# A nanobody against a Haemonchus protein, substitution by substitution

The surface we are looking at is a stretch of helix, neighboring strands and several loops, where greasy and aromatic side chains lie among charged ones. It belongs to the 15 kDa excretory/secretory protein of Haemonchus, and our binder is a 126-residue nanobody.

Here is the target: MFFAFAVLLIALATREAYGESQLNTKFILGSGNQVMFENINKEYNTHLKWDDDLAAKAMVEAVRPHYRLLWNTGDYFTIRNDKLFTKRYVGPLEEKVRLVLLNPFKKYADKLRQLPEGTTYGCNGFFDTDTMPNDNYLYVACVYNIPN

And here is the starting binder: QVQLVESGGGLVQAGDSLRLSCAASGRTSNVIFQGWFRQALGKEREFVAVILWNGPSGYYTDSVKGRFTISRDNAKNTVYLQMNSLKPEDTAVYYCARLVREPDEEGNVPRPSAYWGQGTQVTVSS

Backbone model:
Amino acid sequence: MFFAFAVLLIALATREAYGESQLNTKFILGSGNQVMFENINKEYNTHLKWDDDLAAKAMVEAVRPHYRLLWNTGDYFTIRNDKLFTKRYVGPLEEKVRLVLLNPFKKYADKLRQLPEGTTYGCNGFFDTDTMPNDNYLYVACVYNIPN
Amino acid sequence: QVQLVESGGGLVQAGDSLRLSCAASGRTSNVIFQGWFRQALGKEREFVAVILWNGPSGYYTDSVKGRFTISRDNAKNTVYLQMNSLKPEDTAVYYCARLVREPDEEGNVPRPSAYWGQGTQVTVSS
């Protein structure tokens, strides 16, 4: 049972946990989350350099239809994944992004660690909080341009 | 059902401008983005420019930044691509696309779906 004060604190915490404070919306993670993606990638390779154009490509790659390869965004190494979260799963956006990337980053961990100096990259995502009544859907992709 | 019709393509000289239009009919809900892709002869279709369903800004591939501008007129349900300072390398069939995420009758939405127009040819001679 919550007092009015406790209800307010829970509402504020829920709002902060969803970043843009848009509980029933769709949004792009965008450049506002660059530092989050940099921190995640630095756990594997500290030589990677962020590139805003690759982040824009990553947005398109994050939502690419899985079985419909209808376009090419270039000759890049790409990691992408998506995950459902029940709406009762309360937590910060970075935790959700890390969960989406967990398995593909484990799969490609050695490749990520071996990316050469001069590699540029960008990451992005799309968070859908209003298409499904009980679930949110988070798409994430990272696109790496490996120098020749 | 969504139908997309491109117009505004043609033959122009390097340095010229063109404006492509993409008129959409049908449902507009659950749109992720609308945008333009292009396919040059012998190449795979590539991303050119996209605009989010709720965003004011467009996202562009490197080769068109500063020259192309994507915009949307919601009253006409139309997306535009203003192409300035055209180069021979811009020669391609330009496709309008709308990416949507819709639940099926069972409530599953596993991946987004794309709707494509038929394409409009842009040819830039030197």
């Amino acid at each position: 049972m919550f007092f009015a004060f406790a209800v307010l604190l829970i509402a504020l915490a829920t709002r902060e946990a969803y970043g843009e404070s848009q509980l029933n919306t769709k949004f792009i993670l965008g450049s506002g989350n660059q530092v989050m993606f940099e921190n995640i990638n630095k756990e594997y390779n500290t030589h990677l350099k962020w590139d805003d154009d690759l982040a824009a490509k990553a947005m398109v790659e994050a939502v690419r239809p899985h079985y419909r390869l209808l376009w090419n965004t270039g000759d890049y190494f790409t990691i992408r994944n998506d995950k459902l979260f029940t709406k009762r799963y309360v937590g910060p956006l970075e935790e959700k992004v890390r969960l989406v990337l967990l398995n593909p980053f484990k799969k490609y961990a050695d490749k990520l660690r071996q990316l050469p100096e001069g590699t540029t990259y960008g990451c992005n995502g799309f968070f859908d909080t209003d298409t499904m009544p009980n679930d949110n859907y988070l798409y994430v992709a990272c696109v790496y341009n490996i120098p020749n | 059902q969504v139908q997309l019709v491109e117009s505004g393509g043609g033959l122009v000289q390097a340095g010229d401008s063109l404006r492509l239009s993409c008129a959409a009919s049908g449902r507009t809900s659950n749109v992720i983005f609308q945008g333009w892709f292009r396919q040059a002869l012998g190449k795979e279709r590539e991303f050119v420019a996209v605009i989010l369903w709720n965003g004011p800004s467009g996202y562009y591939t490197d080769s068109v930044k500063g020259r192309f501008t994507i915009s949307r007129d919601n009253a006409k349900n139309t997306v535009y691509l203003q192409m300035n300072s055209l180069k021979p390398e811009d020669t391609a069939v330009y496709y309008c696309a709308r990416l949507v995420r819709e639940p099926d009758e069972e409530g599953n939405v596993p991946r987004p779906s794309a709707y494509w127009g038929q394409g409009t040819q842009v040819t830039v001679s030197s």

Every structure and outcome here is a computed prediction, with no laboratory measurement behind it. Numbering runs sequentially along each chain, without an antibody scheme. Substitutions are always in the binder, and each trial is compared with the running best, initially the starting design.

## 1. Positions 50 and 101

We begin with V to I at position 50, in CDR2, and R to K at position 101, in CDR3. V50 grazes the target's V60. R101 forms a salt bridge with target D128, rests against Y137 and Y139, and hydrogen-bonds to Y139.

The variant is predicted to bind more weakly, and its placement is uncertain. Lysine keeps the charge, so charge alone seems insufficient, though the isoleucine could also be responsible.

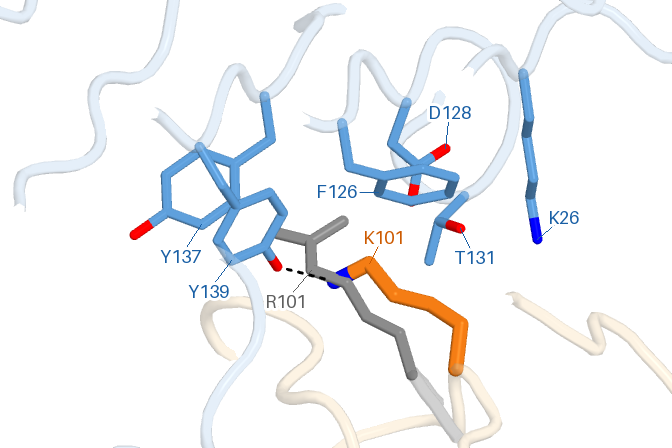
R to K at position 101 near target D128, Y137 and Y139, with the old side chain gray, the new one orange and target residues blue. In every panel, a dashed line is a polar contact in that particular model; only those that persist from model to model count as bonds in the text.

## 2. Positions 101 and 110

Now take R to E at position 101 and P to S at position 110. The arginine pairs with target D128, while the proline, also in CDR3, has no lasting contact.

This combination is expected to hurt, and no reliable arrangement emerges. Glutamate may repel the target's aspartate, or losing proline may loosen the loop.

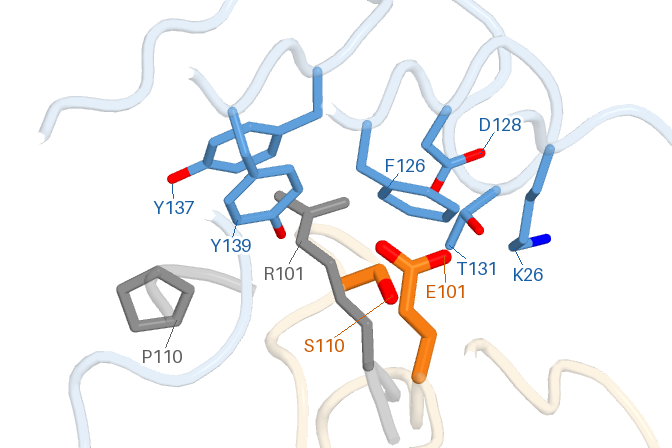
R to E at position 101 and P to S at position 110, with target D128, Y137 and Y139.

## 3. Positions 101 and 111

Here we have R to L at position 101, again beside target D128, and R to P at position 111. R111, in CDR3, lies against target H66 and forms a salt bridge with D82, close to the like-charged R80.

Predicted affinity hardly moves, so we keep the starting design. L101 touches target D128, P111 still meets H66, and binder V109 gains target Y137. Both salt bridges are apparently dispensable, perhaps offset by new packing and less repulsion.

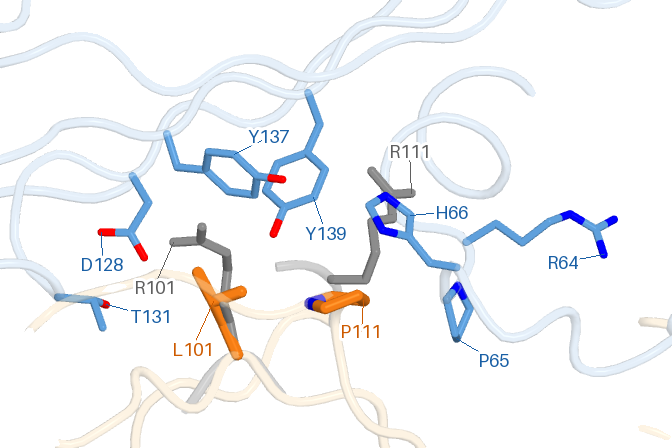
R to L at position 101 and R to P at position 111, with target H66, D128 and Y139.

## 4. Positions 111 and 113

Next come R to I at position 111 and S to Q at position 113. R111 contacts target H66 and D82; S113, further along CDR3, only brushes P65 and R68.

Together they are predicted to weaken binding. Without a dependable model of the complex, we have no contacts to explain why.

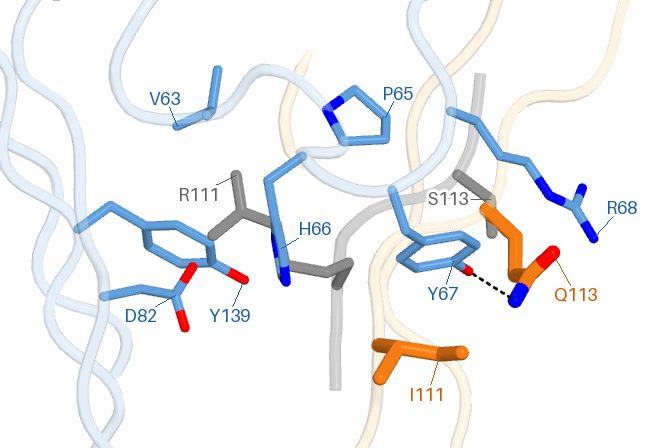
R to I at position 111 and S to Q at position 113, with target P65, H66, R68 and D82.

## 5. Positions 52 and 99

Consider L to W at position 52 and L to R at position 99. L52, in CDR2, nestles against target I28 and M59, and L99, in CDR3, against V63 and P65.

The pair is computed to be unfavorable, with no trustworthy placement. Tryptophan may be too bulky for its spot, or arginine may bring charge into a nonpolar patch.

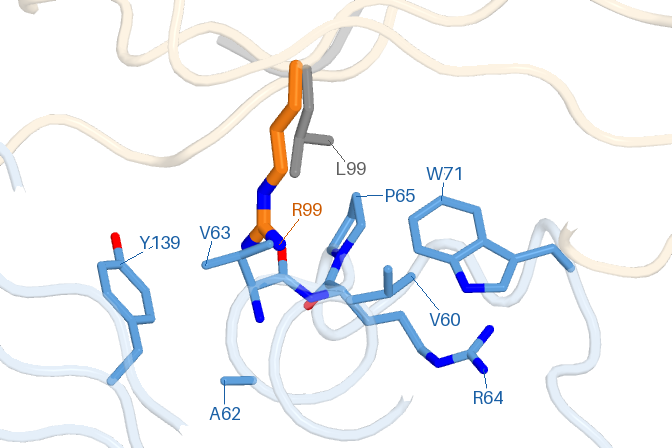
L to R at position 99, overlaid on the earlier design's pose, with target V63, R64 and P65.

## 6. Position 108

This trial makes one substitution, N to G at position 108, a CDR3 residue with no persistent target contact.

It is expected to leave affinity about unchanged and is not kept. The binder shifts: G108 skims target Y137 and R101 gains F126, while N30 and W53 lose target K26. The gains and losses plausibly cancel.

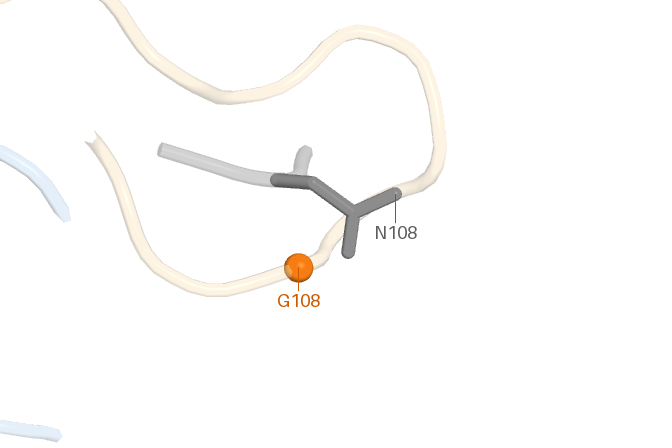
N to G at position 108, with no target residue near enough to draw.

## 7. Position 99

What about L to F at position 99? The leucine sits on target V63 and P65.

The computed effect is roughly neutral, and leucine stays. F99 reaches target R64, P65 and L69 but leaves V63, so the ring seems to trade one patch of packing for another.

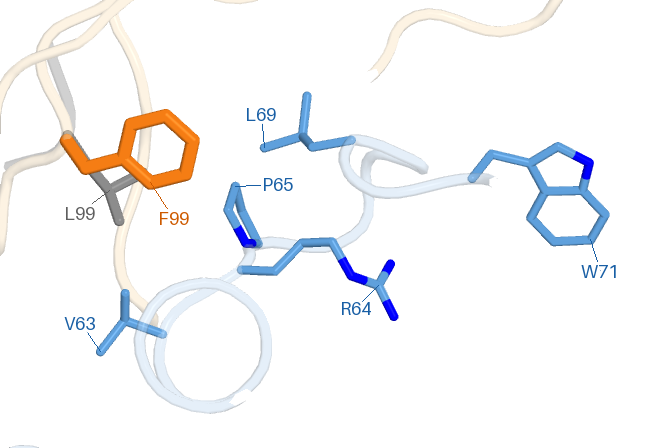
L to F at position 99, with target V63, R64, P65 and L69.

## 8. Positions 101 and 109

We turn to R to T at position 101 and V to R at position 109, both in CDR3. R101 engages target D128, Y137 and Y139, and V109 leans on T131 and M132.

This design is predicted to bind far more tightly and becomes the running best. T101 hydrogen-bonds to target D128 and T131. R109 takes over the salt bridge to target D82 from R111, and both packs against and hydrogen-bonds to Y137. Binder P110 now settles on target T131, M132 and Y137.

A short polar residue may make room for the loop to reseat while the new arginine anchors it. Neither substitution is tested alone, so they share the credit.

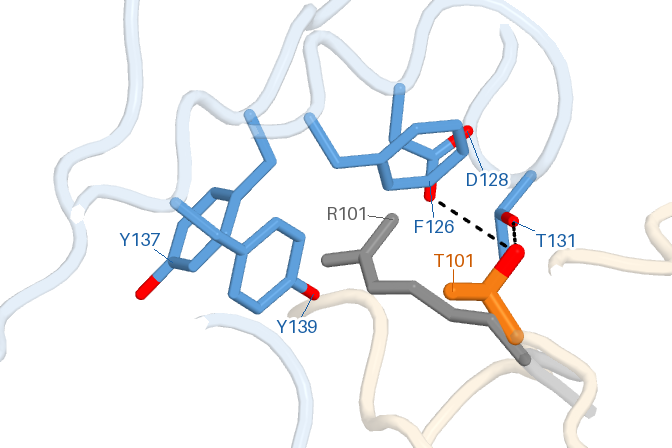
R to T at position 101, with target D128, T131, Y137 and Y139.

## 9. Positions 103 and 112

Now we try P to N at position 103 and P to Y at position 112. Within CDR3, P103 covers target T131 and M132, and P112 covers V63, P65 and Y139.

Expect a large reduction in affinity. N103 has no stable contact. Y112 hydrogen-bonds to target D128 and Y139, but the binder shifts and its I32 loses target V63. The prolines may supply a shape that new hydrogen bonds cannot replace.

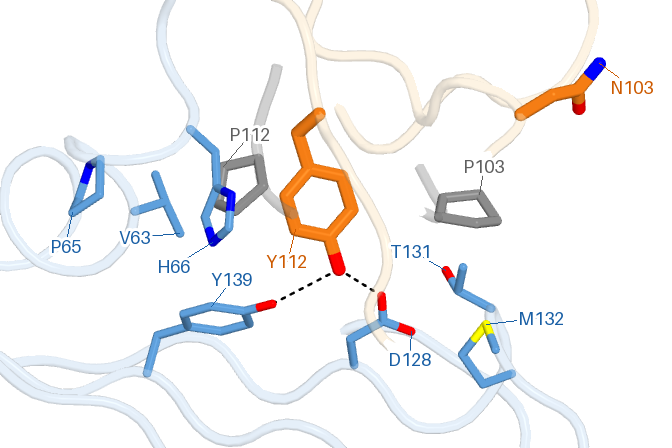
P to Y at position 112 and P to N at position 103, with target V63, D128, M132 and Y139.

## 10. Positions 52 and 111

These substitutions are L to I at position 52 and R to K at position 111. L52 touches target I28 and M59; R111 now lies along target Y67 and hydrogen-bonds to it.

Weaker binding is predicted. I52 keeps the same partners, but K111 gives up Y67 and merely grazes Y139, and binder T101 stops packing against target D128. The lysine may unsettle CDR3, though isoleucine's different branching could matter too.

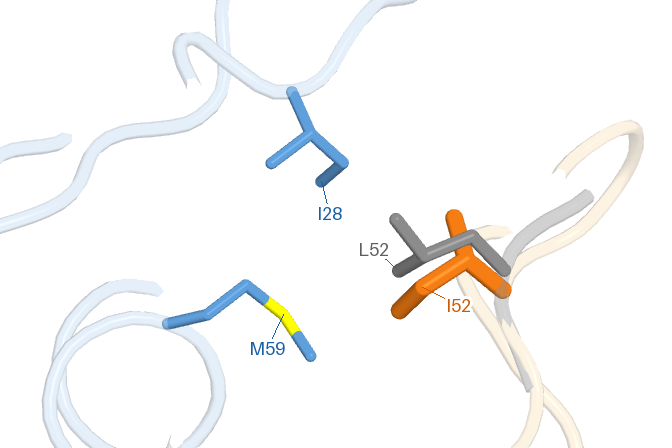
L to I at position 52, with target I28 and M59.

## 11. Position 99

We revisit L to F at position 99, where leucine still contacts target V63 and P65.

The substitution is expected to enhance affinity, giving us a new running best. F99 meets target P65 and W71, and binder R45 gains target L70, although R111 loses Y67. The same substitution was neutral in trial 7, so the remodelled CDR3 probably presents the ring differently to this hydrophobic surface.

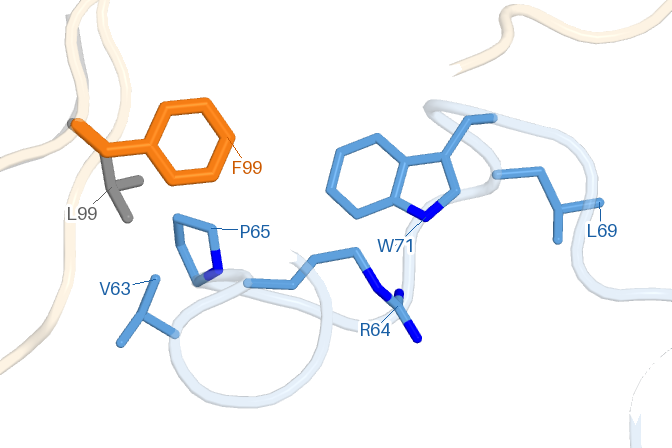
L to F at position 99, with target V63, P65 and W71.

## 12. Position 113

Next is S to Y at position 113, where the serine makes only glancing contact with target P65.

This is computed to be strongly unfavorable. Tyrosine also just brushes P65, while in CDR1, N30 loses its contacts with target D130 and T131, and V31 its backbone hydrogen bond to K26. The bulk may disturb the binder's seating, which would also fit the glutamine variant in trial 4.

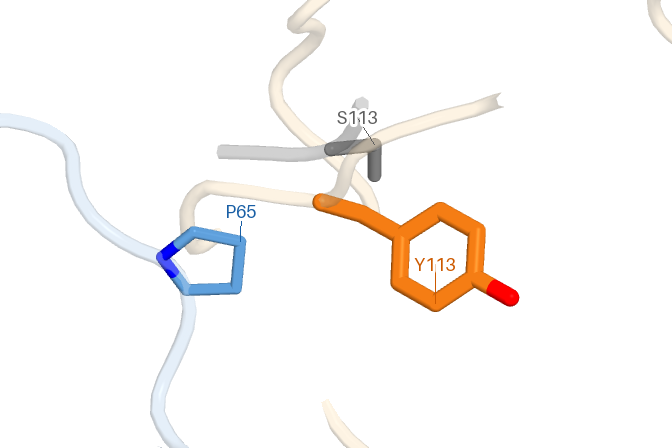
S to Y at position 113, with target P65.

## 13. Positions 28 and 29

Over in CDR1, we make T to S at position 28 and S to G at position 29. Neither original residue holds a contact with the target.

The pair is expected to help and is carried forward. The new residues likewise stay clear of the target. Binder F99 gains target V63, while R45 loses L70 and N72. Added loop flexibility might contribute, but the contacts offer no clear explanation.

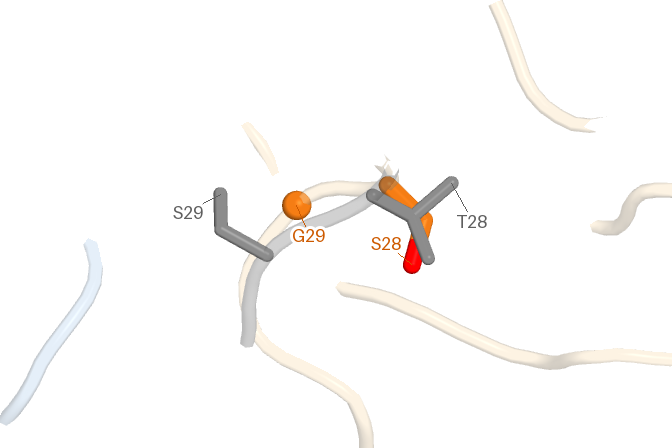
T to S at position 28 and S to G at position 29, with no target residue within drawing range.

## 14. Positions 110 and 112

Take P to L at position 110 and P to L at position 112. P110 rests on target T131, M132 and Y137, and P112 on V63 and Y139.

The variant is predicted to bind much more weakly. Both leucines keep those partners and add others, yet binder N30 loses its hydrogen bond to target D128, and F37 loses V60. Proline's rigidity may matter more here than extra hydrophobic surface.

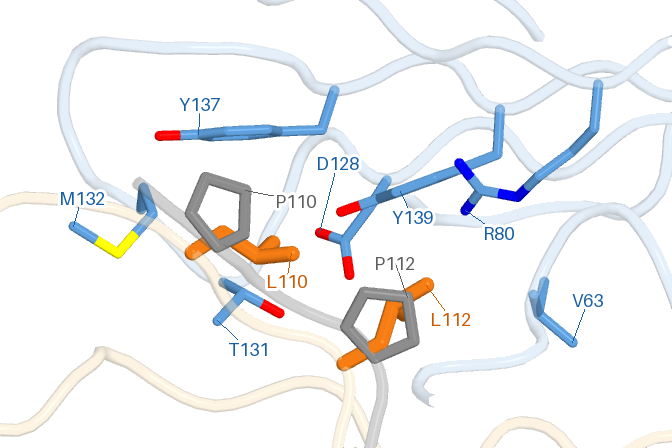
P to L at positions 110 and 112, with target V63, M132, Y137 and Y139.

## 15. Positions 53 and 114

Here come W to Y at position 53 and A to L at position 114. W53, in CDR2, spreads across target K26, F27, I28 and F126. A114, in CDR3, touches P65.

These are predicted to weaken binding sharply. Y53 hydrogen-bonds to the backbone of target K26 and F27 but no longer packs against F27. L114 leaves P65 and only skims R68 and L69. The smaller ring may cover too little, or the leucine may not fit.

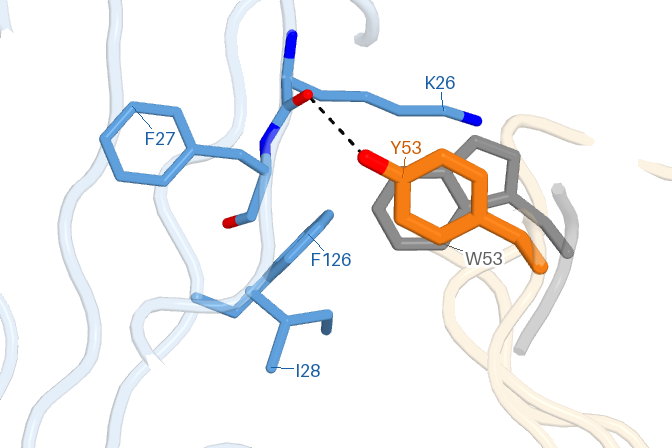
W to Y at position 53, with target K26, F27, I28 and F126.

## 16. Positions 30 and 33

In CDR1, we try N to R at position 30 and F to N at position 33. N30 hydrogen-bonds to target K26, D128 and T131, and F33 lies on the helix at V60 and V63.

The pair is expected to hurt badly. The binder moves, R30 loses those hydrogen bonds and sits near the target's positive K26, and N33 scarcely reaches M59 and V63. Repulsion and lost hydrophobic packing could both contribute.

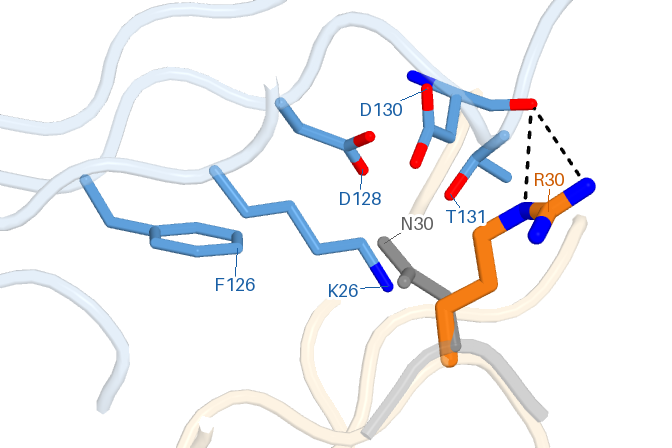
N to R at position 30, with target K26, D128, D130 and T131.

## 17. Positions 53 and 56

Now consider W to S at position 53 and P to G at position 56, both in CDR2. W53 covers target K26, F27, I28 and F126, while P56 has no regular partner.

Affinity is expected to fall. S53 offers just a hydrogen bond to target K26, and binder K65 loses its salt bridge to target D53. As with tyrosine, reduced coverage is a plausible cause, though glycine may also slacken the loop.

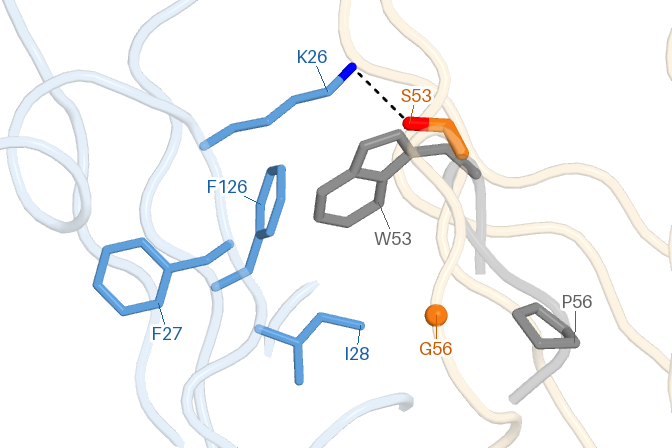
W to S at position 53 and P to G at position 56, with target K26, F27, I28 and F126.

## What this target wants

The overall best comes from trial 13 and is predicted to bind far more tightly than the start, with a confidently modelled interface. It carries S28, G29, F99, T101 and R109.

Its sequence is: QVQLVESGGGLVQAGDSLRLSCAASGRSGNVIFQGWFRQALGKEREFVAVILWNGPSGYYTDSVKGRFTISRDNAKNTVYLQMNSLKPEDTAVYYCARFVTEPDEEGNRPRPSAYWGQGTQVTVSS

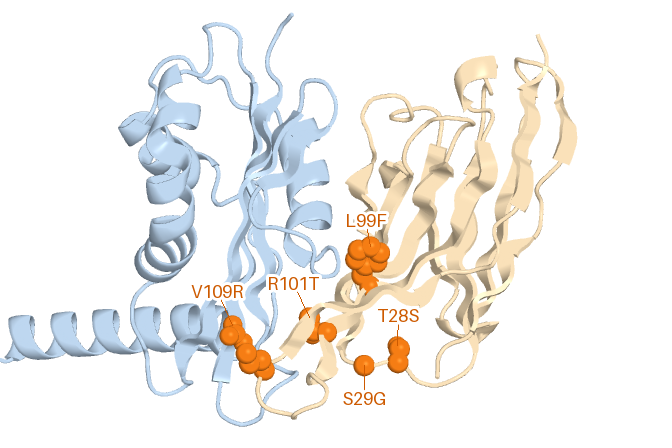
The final complex, with the target pale blue, the binder pale orange and side chains that differ from the start as orange spheres.

The predictions favor hydrophobic coverage of the target's helix at M59, V60 and V63, supplied by binder I32, F33, F37, F47 and L52, with an aromatic F99 reaching V63 and P65 once CDR3 is remodelled. They favor the broad ring of binder W53 over target K26, F27, I28 and F126.

Around target D128 and T131, they favor short, neutral hydrogen-bonding side chains, binder N30 and T101, the latter together with R109 reaching target D82 and Y137. They also favor keeping binder prolines 103, 110 and 112, which lie over target M132, Y137 and Y139.

Many of these preferences rest on paired substitutions, so hold them loosely. The predictions argue against bulk at binder positions 113 and 114, positive charge beside target K26, and trading a well-fitted ring or proline for extra contacts.